Researcher: The surface this antibody Fv covers is mostly beta strands, with a few adjoining loops, on a DUF1579 domain-containing protein from Methylobacterium.

The target sequence is: MSSIRERLQGRWRITETGTWDSDDLDLVEPAFIAFEPNGAGEFRFVAVVAGLDCAYSQTDVGFRFQGSDEGDEVFGEGWAEADGADTIHGEIAFWNGDETTFKARRWPRS

The starting binder is: VH: QITLKESGPTLVKPTQTLTLTCSFSGFSLANPGVPVGWIRQPPGKALEWLALIKGFGLESHTTSLKTRLTISKDTSKNQVVLTMTNMDPVDTATYYCARRAPVVDNDHRYYDIWGQGTTVTVSS VL: ELVLTQPPSVSAAPGQKVTISCSGSSSNIGKYGVSWYQQLPGTAPKLLIYDNNKRPSGIPDRFSGSKSGTSATLGITGLQTGDEADYYCGTWDDNRSVIVFGGGTELTVL

Folding the sequences together gives this model.
Amino acid sequence: MSSIRERLQGRWRITETGTWDSDDLDLVEPAFIAFEPNGAGEFRFVAVVAGLDCAYSQTDVGFRFQGSDEGDEVFGEGWAEADGADTIHGEIAFWNGDETTFKARRWPRS
Amino acid sequence: QITLKESGPTLVKPTQTLTLTCSFSGFSLANPGVPVGWIRQPPGKALEWLALIKGFGLESHTTSLKTRLTISKDTSKNQVVLTMTNMDPVDTATYYCARRAPVVDNDHRYYDIWGQGTTVTVSS
Amino acid sequence: ELVLTQPPSVSAAPGQKVTISCSGSSSNIGKYGVSWYQQLPGTAPKLLIYDNNKRPSGIPDRFSGSKSGTSATLGITGLQTGDEADYYCGTWDDNRSVIVFGGGTELTVL
């Protein structure tokens, strides 16, 4: 059996959020969230760029993030879990109380 | 069988600091994505949200009480702690902790499990 | 000022039906699912309805919920004396970034 850490590793194309429509989501670049070895990661959507510090449970990944929105500091937390082999869903919560759900599909580089 | 139980003093004097603990059974607070909130109810009055803490400690507080409230989480003890400074007789209420249900989509947020509540009287 | 408005009280005889309204706005009920909580005398609130119209396990189908526009309605049929309680609506509010509650409705079964 692959661990949840192994199943969630890699890059995931964010296809929707509860807060931003698809045109806004990809404002700067195609939105994504990536989970890296050693508990690191990143996400990008709209103009937000953030690095992740991840922790894995048996069924999901949780993370803290810190980054920038056009030069302004942003931070918060989030989580993701698998919906199947190639999709995940989760939530991102910001320091100011804003929350959004998100869905993503596996987005490998080849 | 997930249960929450509030504990703490039932009587405090004005100006004292109240500390309440919410203990979880049947669910681990080490799991991310599950916020825990505190809601109070003065005798004969409506529910009033106080504070909420998320999986990694991101906090929010009702604006009117922000400078008086601290909320923290101890995953090793499976507990959430609310601290409220400078208590006043108007703070007499039953205090509840409640779990916010895991979110499936952006449209649905609600408290699915509540503690039994603990009544705190603030009196000299 | 209350974000969600409920009538302070309602009453009906055993066996009859009653409805309890919850009025909000486009920033809350108009966008987000409504939950209802039952608080029996001397007890904690209990989830009665979630996602507008869904019942948790153990809640009988004589309790129902609906939403239209910026208003939600709890319906109770076949009233029993054990239904005497306070009923609260709740939903997410964008302006406050939190779940807000209505002021509560006291149901009396005469």

Modeller: The structures and every change in binding here come from computation, not experiment. Binder residues are marked HC for heavy chain or LC for light chain, and unmarked residues are the target's. Numbering runs sequentially along each chain, not by an antibody scheme.

Researcher: Take HC V to Y at position 103, N to L at 106 and R to N at 109. The valine touches E91, the asparagine hydrogen-bonds to G18 and T101, and the arginine forms salt bridges with E91 and E99. Do these substitutions reduce affinity?

Modeller: Yes, predicted affinity falls sharply, and no reliable binding pose emerges. Losing both hydrogen bonds and charge pairing could explain it, but the substitutions cannot be separated here.

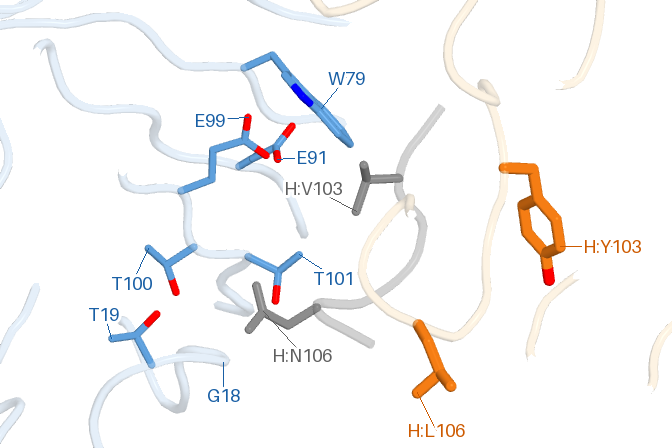
HC positions 103 (V to Y) and 106 (N to L) overlaid on the starting pose near G18, E91 and T101, with old side chains gray, new ones orange and target residues blue. Each close-up shows one of several predicted models, with close polar atoms joined by dashes; the text goes by what most predictions agree on, which may be fewer bonds.

Researcher: Is binding diminished with only HC R to N at position 109, replacing that partner of E91 and E99?

Modeller: Yes, it is predicted to be greatly diminished, with no dependable pose. Asparagine is shorter and neutral, so this acidic pair probably needs arginine's reach and positive charge.

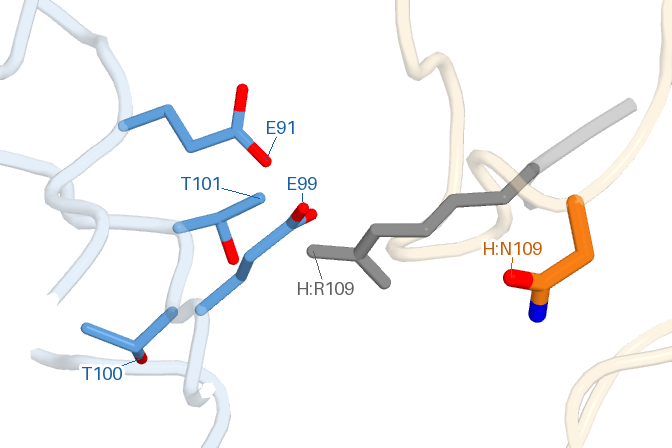
HC R to N at position 109, overlaid near E91 and E99.

Researcher: HC R100 pairs with the same glutamates. Does R to G at position 100 weaken the interaction?

Modeller: Yes, the modelled interaction weakens severely, and the binder's placement becomes uncertain. Glycine removes a positive charge and may also loosen the CDR-H3 loop.

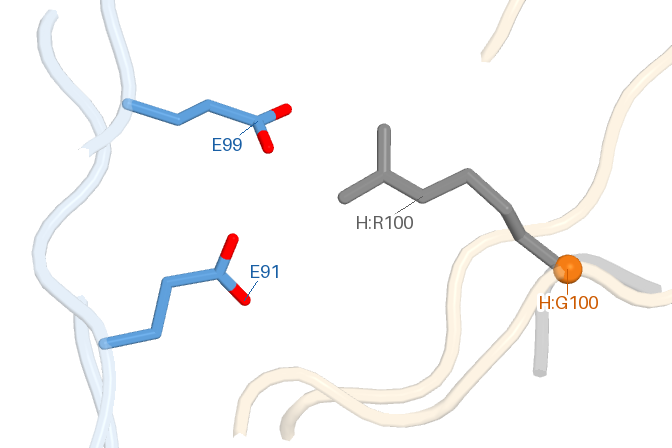
HC R to G at position 100, overlaid near E91 and E99.

Researcher: Evaluate HC F to T at position 56, L to I at 58 and V to A at 103. The phenylalanine lies against A55, G62, F63, R64 and E77, the leucine against G76, E77 and A93 through W95, and the valine against E91.

Modeller: Predicted affinity drops steeply, with no trustworthy pose. In the starting design, HC 56 and 58 also hydrogen-bond to E77 through their backbones. Threonine and isoleucine branch close to the backbone and might disturb that arrangement, though the alanine could contribute.

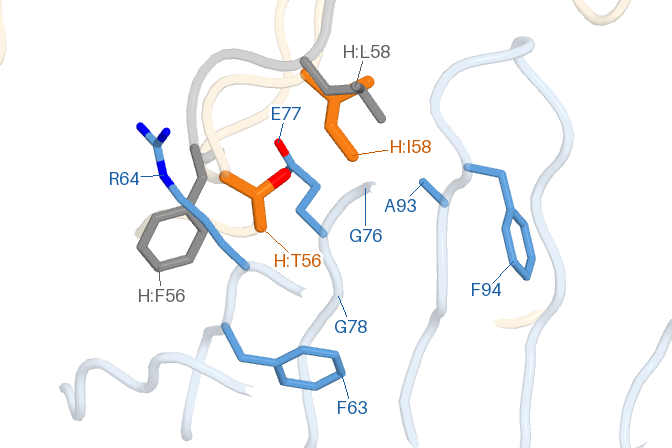
HC positions 56 (F to T) and 58 (L to I), overlaid near F63, E77 and A93.

Researcher: HC G55 also bonds to E77 through its backbone. Does HC G to Y at position 55, with F to S at 56 and L to I at 58, reduce affinity?

Modeller: Yes, computed affinity is far lower, and no clear pose emerges. Serine gives up a large hydrophobic surface, which is one plausible cause among three changes to CDR-H2.

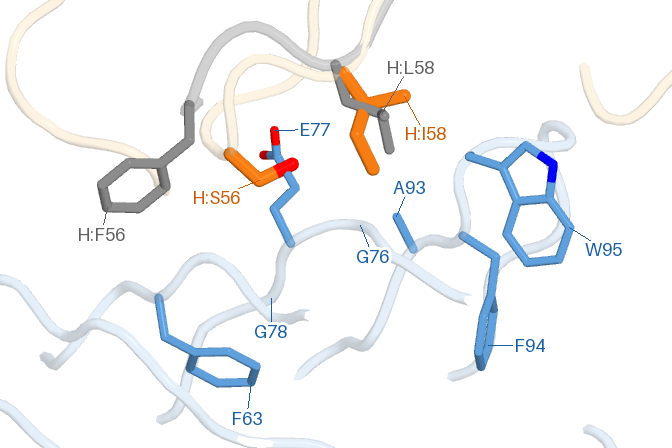
HC positions 56 (F to S) and 58 (L to I), overlaid near F63, E77 and W95.

Researcher: HC K54 touches E77 and A93 and pairs with E99, HC D105 grazes T101, and LC N95 has no consistent contact. Is binding diminished with HC K to F at position 54, HC D to P at 105 and LC N to K at 95?

Modeller: Yes, heavily so in the prediction, which cannot place the binder reliably. Phenylalanine cannot keep the salt bridge, and proline may distort CDR-H3.

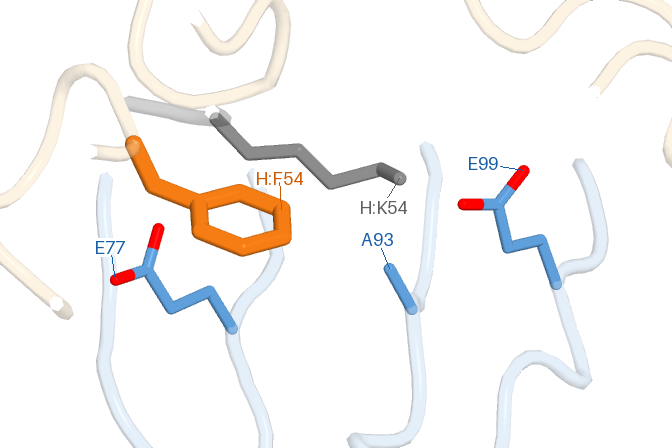
HC K to F at position 54, with E77, A93 and E99.

Researcher: Does HC G to N at position 55 alone, where the backbone holds E77, weaken the interaction?

Modeller: No, the modelled interaction tightens greatly, making this the current lead. The E77 bond persists. HC K54 gains a salt bridge to E91 as HC R100 loses its own, HC V103 reaches W79 and T101, and HC N106 gives up bonds to the G18 and T101 backbones. Asparagine adds no contact itself, so it may act by changing the loop's preferred shape.

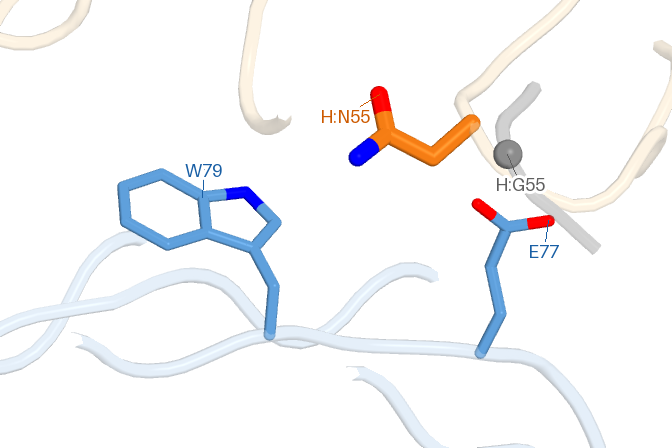
HC G to N at position 55, with E77 and W79.

Researcher: Evaluate HC K to R at position 54 with LC W to H at 92. The lysine now bridges E91 and E99, and the tryptophan rests against E99.

Modeller: Predicted affinity decreases. The arginine touches E77 and A93 and pairs with E99 but not E91, while the histidine makes no lasting contact. HC P32 also loses W79. Either substitution could be responsible.

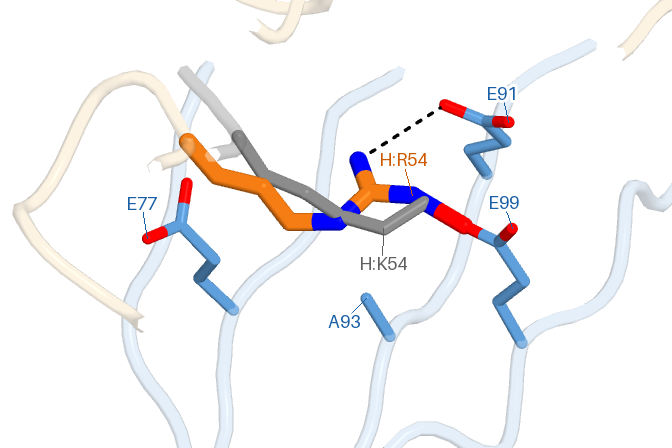
HC K to R at position 54, with E77, E91, A93 and E99.

Researcher: HC N31 has no stable target contact. Does N to D at position 31 reduce affinity?

Modeller: Yes, affinity is expected to fall. The aspartate also stays clear of the target. Elsewhere, E91 switches from HC K54 to HC R100, HC V103 loses W79, and HC D105 loses its salt bridge to K103. Extra negative charge may be unwelcome against an acidic target, but no direct contact explains the result.

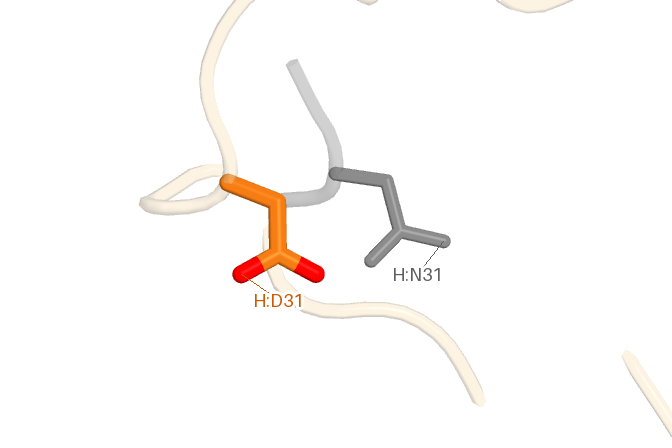
HC N to D at position 31, with no target residue close enough to draw.

Researcher: Is binding diminished with HC K to S at position 54, HC N to T at 106 and LC W to S at 92? The lysine and tryptophan both meet E99, and the asparagine hydrogen-bonds to E16 and T101.

Modeller: Yes, predicted binding is far weaker, without a credible pose. Two small serines probably leave E99 short of both charge pairing and cover, although the threonine's share is unknown.

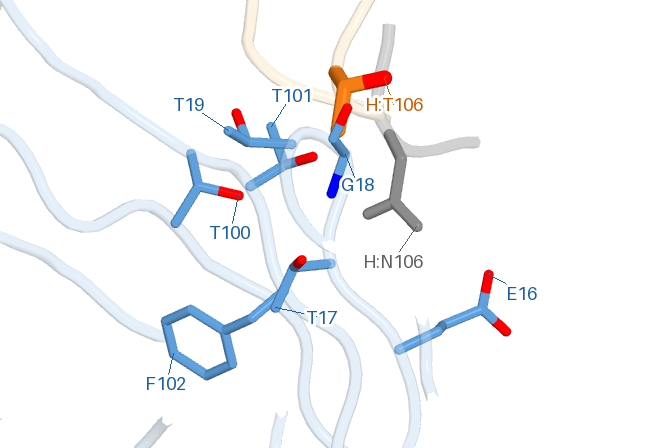
HC N to T at position 106, overlaid near E16, G18 and T101.

Researcher: Consider HC K to Y at position 54, N to K at 55 and R to Y at 100. Both original basic residues pair with E99, and the asparagine's backbone bonds to E77. Does this variant weaken the interaction?

Modeller: Yes, the computed interaction weakens drastically, leaving the pose unresolved. The new lysine apparently cannot compensate for the two charges removed, suggesting that charge placement matters.

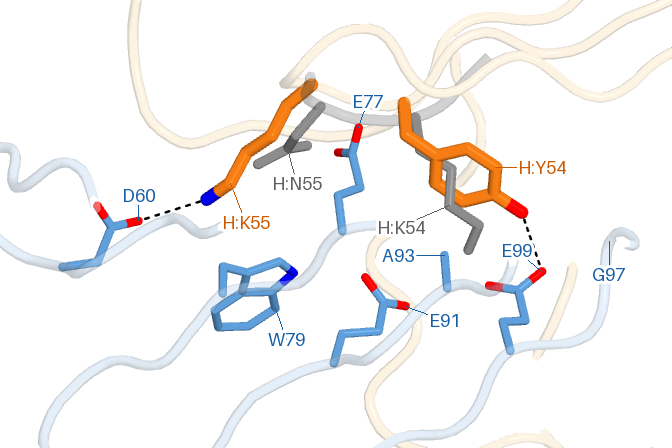
HC positions 54 (K to Y) and 55 (N to K), with E77, E91 and E99.

Researcher: Evaluate LC W to Y at position 92 alone, changing the ring that lies against E99.

Modeller: Predicted affinity decreases greatly, and no convincing pose remains. An aromatic ring alone seems insufficient. Tyrosine may fit poorly beside E99, but there are no dependable contacts to confirm that.

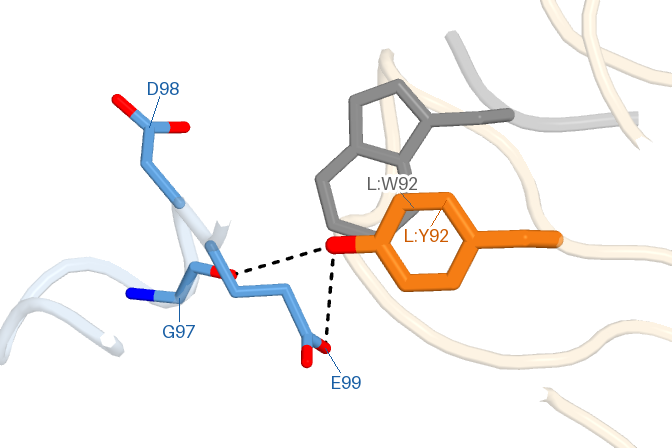
LC W to Y at position 92, with G97, D98 and E99.

Researcher: Do HC K to S at position 54, N to P at 55 and F to A at 56 reduce affinity? The lysine bridges E91 and E99, the other two bond to E77, and the phenylalanine covers G62 and F63.

Modeller: Yes, modelled affinity falls a long way, with no settled placement. Lost charge, lost hydrophobic bulk and proline's constraint on the backbone could each contribute.

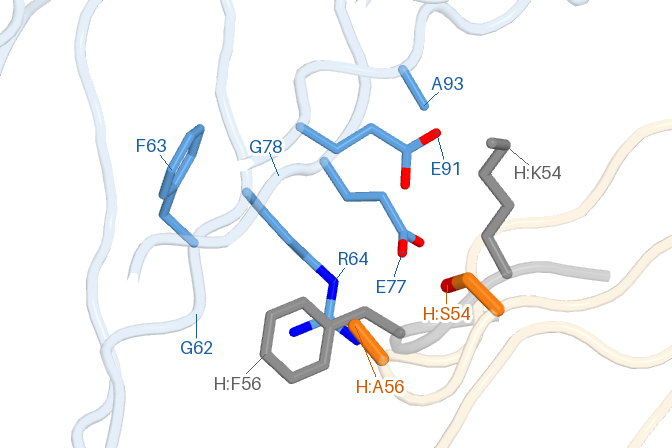
HC positions 54 (K to S) and 56 (F to A), overlaid near F63, E77 and E91.

Researcher: Is binding diminished with HC K to R at position 54 and P to V at 102? The lysine holds E91 and E99, while the proline has no regular contact.

Modeller: No, predicted binding is enhanced, and this becomes the current lead. The arginine lies against E77 and A93 and pairs with E99, and the valine touches E91. The pose shifts, bringing HC V104 onto W79 and H89 as HC P32 and HC V103 leave W79. The same arginine appears in an earlier, losing variant, so replacing proline may help by letting CDR-H3 resettle, but neither substitution is isolated.

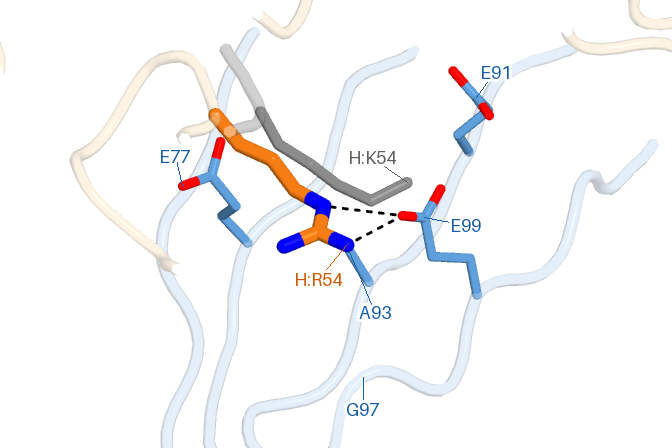
HC K to R at position 54, with E77, E91, A93 and E99.

Researcher: Does HC R back to K at position 54, with L to F at 58, weaken the interaction? The arginine pairs with E99, and the leucine sits among G76, E77, A93, F94 and W95.

Modeller: Yes, the predicted interaction weakens. Lysine keeps arginine's contacts, but phenylalanine touches F75, E77 and W95, and the backbone bonds from HC 57 and 58 to E77 disappear. The ring may be too bulky for leucine's niche, though the reversion could also matter.

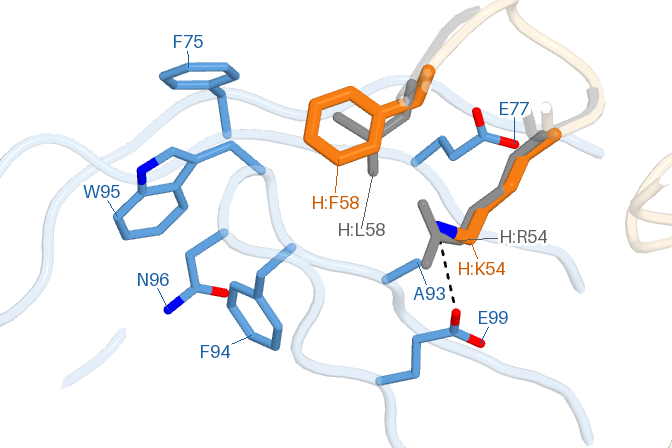
HC positions 54 (R to K) and 58 (L to F), with F75, E77, W95 and E99.

Researcher: Evaluate HC N back to G at position 55, HC F to L at 56 and LC W to R at 92. The asparagine bonds to E77, the phenylalanine covers A55, G62 through R64 and E77, and the tryptophan touches E99.

Modeller: Predicted affinity increases, so this becomes the current lead. Glycine keeps the E77 bond. Leucine retains the packing except at A55 and adds a backbone bond to R64. The arginine hydrogen-bonds to E99's backbone, and HC V104 and HC D107 gain bonds to T101. The added bonds and positive charge plausibly help, but the credit belongs to the combination.

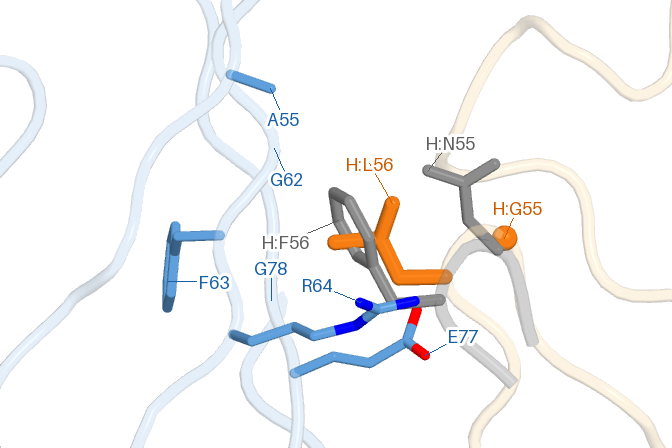
HC positions 55 (N to G) and 56 (F to L), with G62, F63, R64 and E77.

Researcher: Which design comes out best overall?

Modeller: That one, predicted to bind far better than the start. It carries HC K to R at position 54, F to L at 56 and P to V at 102, plus LC W to R at 92. HC 55 is glycine again.

Its sequence is: VH: QITLKESGPTLVKPTQTLTLTCSFSGFSLANPGVPVGWIRQPPGKALEWLALIRGLGLESHTTSLKTRLTISKDTSKNQVVLTMTNMDPVDTATYYCARRAVVVDNDHRYYDIWGQGTTVTVSS VL: ELVLTQPPSVSAAPGQKVTISCSGSSSNIGKYGVSWYQQLPGTAPKLLIYDNNKRPSGIPDRFSGSKSGTSATLGITGLQTGDEADYYCGTRDDNRSVIVFGGGTELTVL

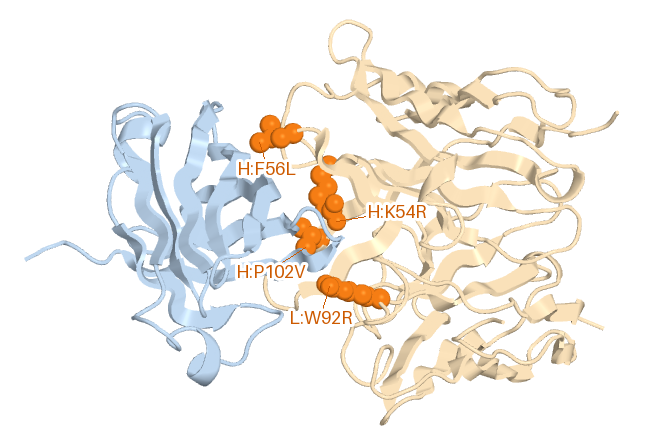
The whole final complex, with the target pale blue, the binder pale orange and side chains that differ from the start as orange spheres.

Researcher: What does this target want from a binder?

Modeller: The predictions favor long, positive side chains around E91 and E99: arginine at HC 100 and 109, and arginine or lysine at HC 54. They favor a backbone at HC 55 through 58 that hydrogen-bonds to E77, with glycine or asparagine at 55 depending on the accompanying changes, leucine or phenylalanine at 56, and leucine at 58. In the best design, valines at HC 102 and 104 cover E91, W79 and H89, aspartates at HC 105 and 107 engage K103 and T101, and arginine at LC 92 reaches E99's backbone.

They disfavor removing those positive charges, adding aspartate at HC 31, or treating tyrosine as a safe replacement for tryptophan at LC 92. Small residues at HC 56 and isoleucine or phenylalanine at HC 58 also look unfavorable, though that evidence comes only from combined substitutions.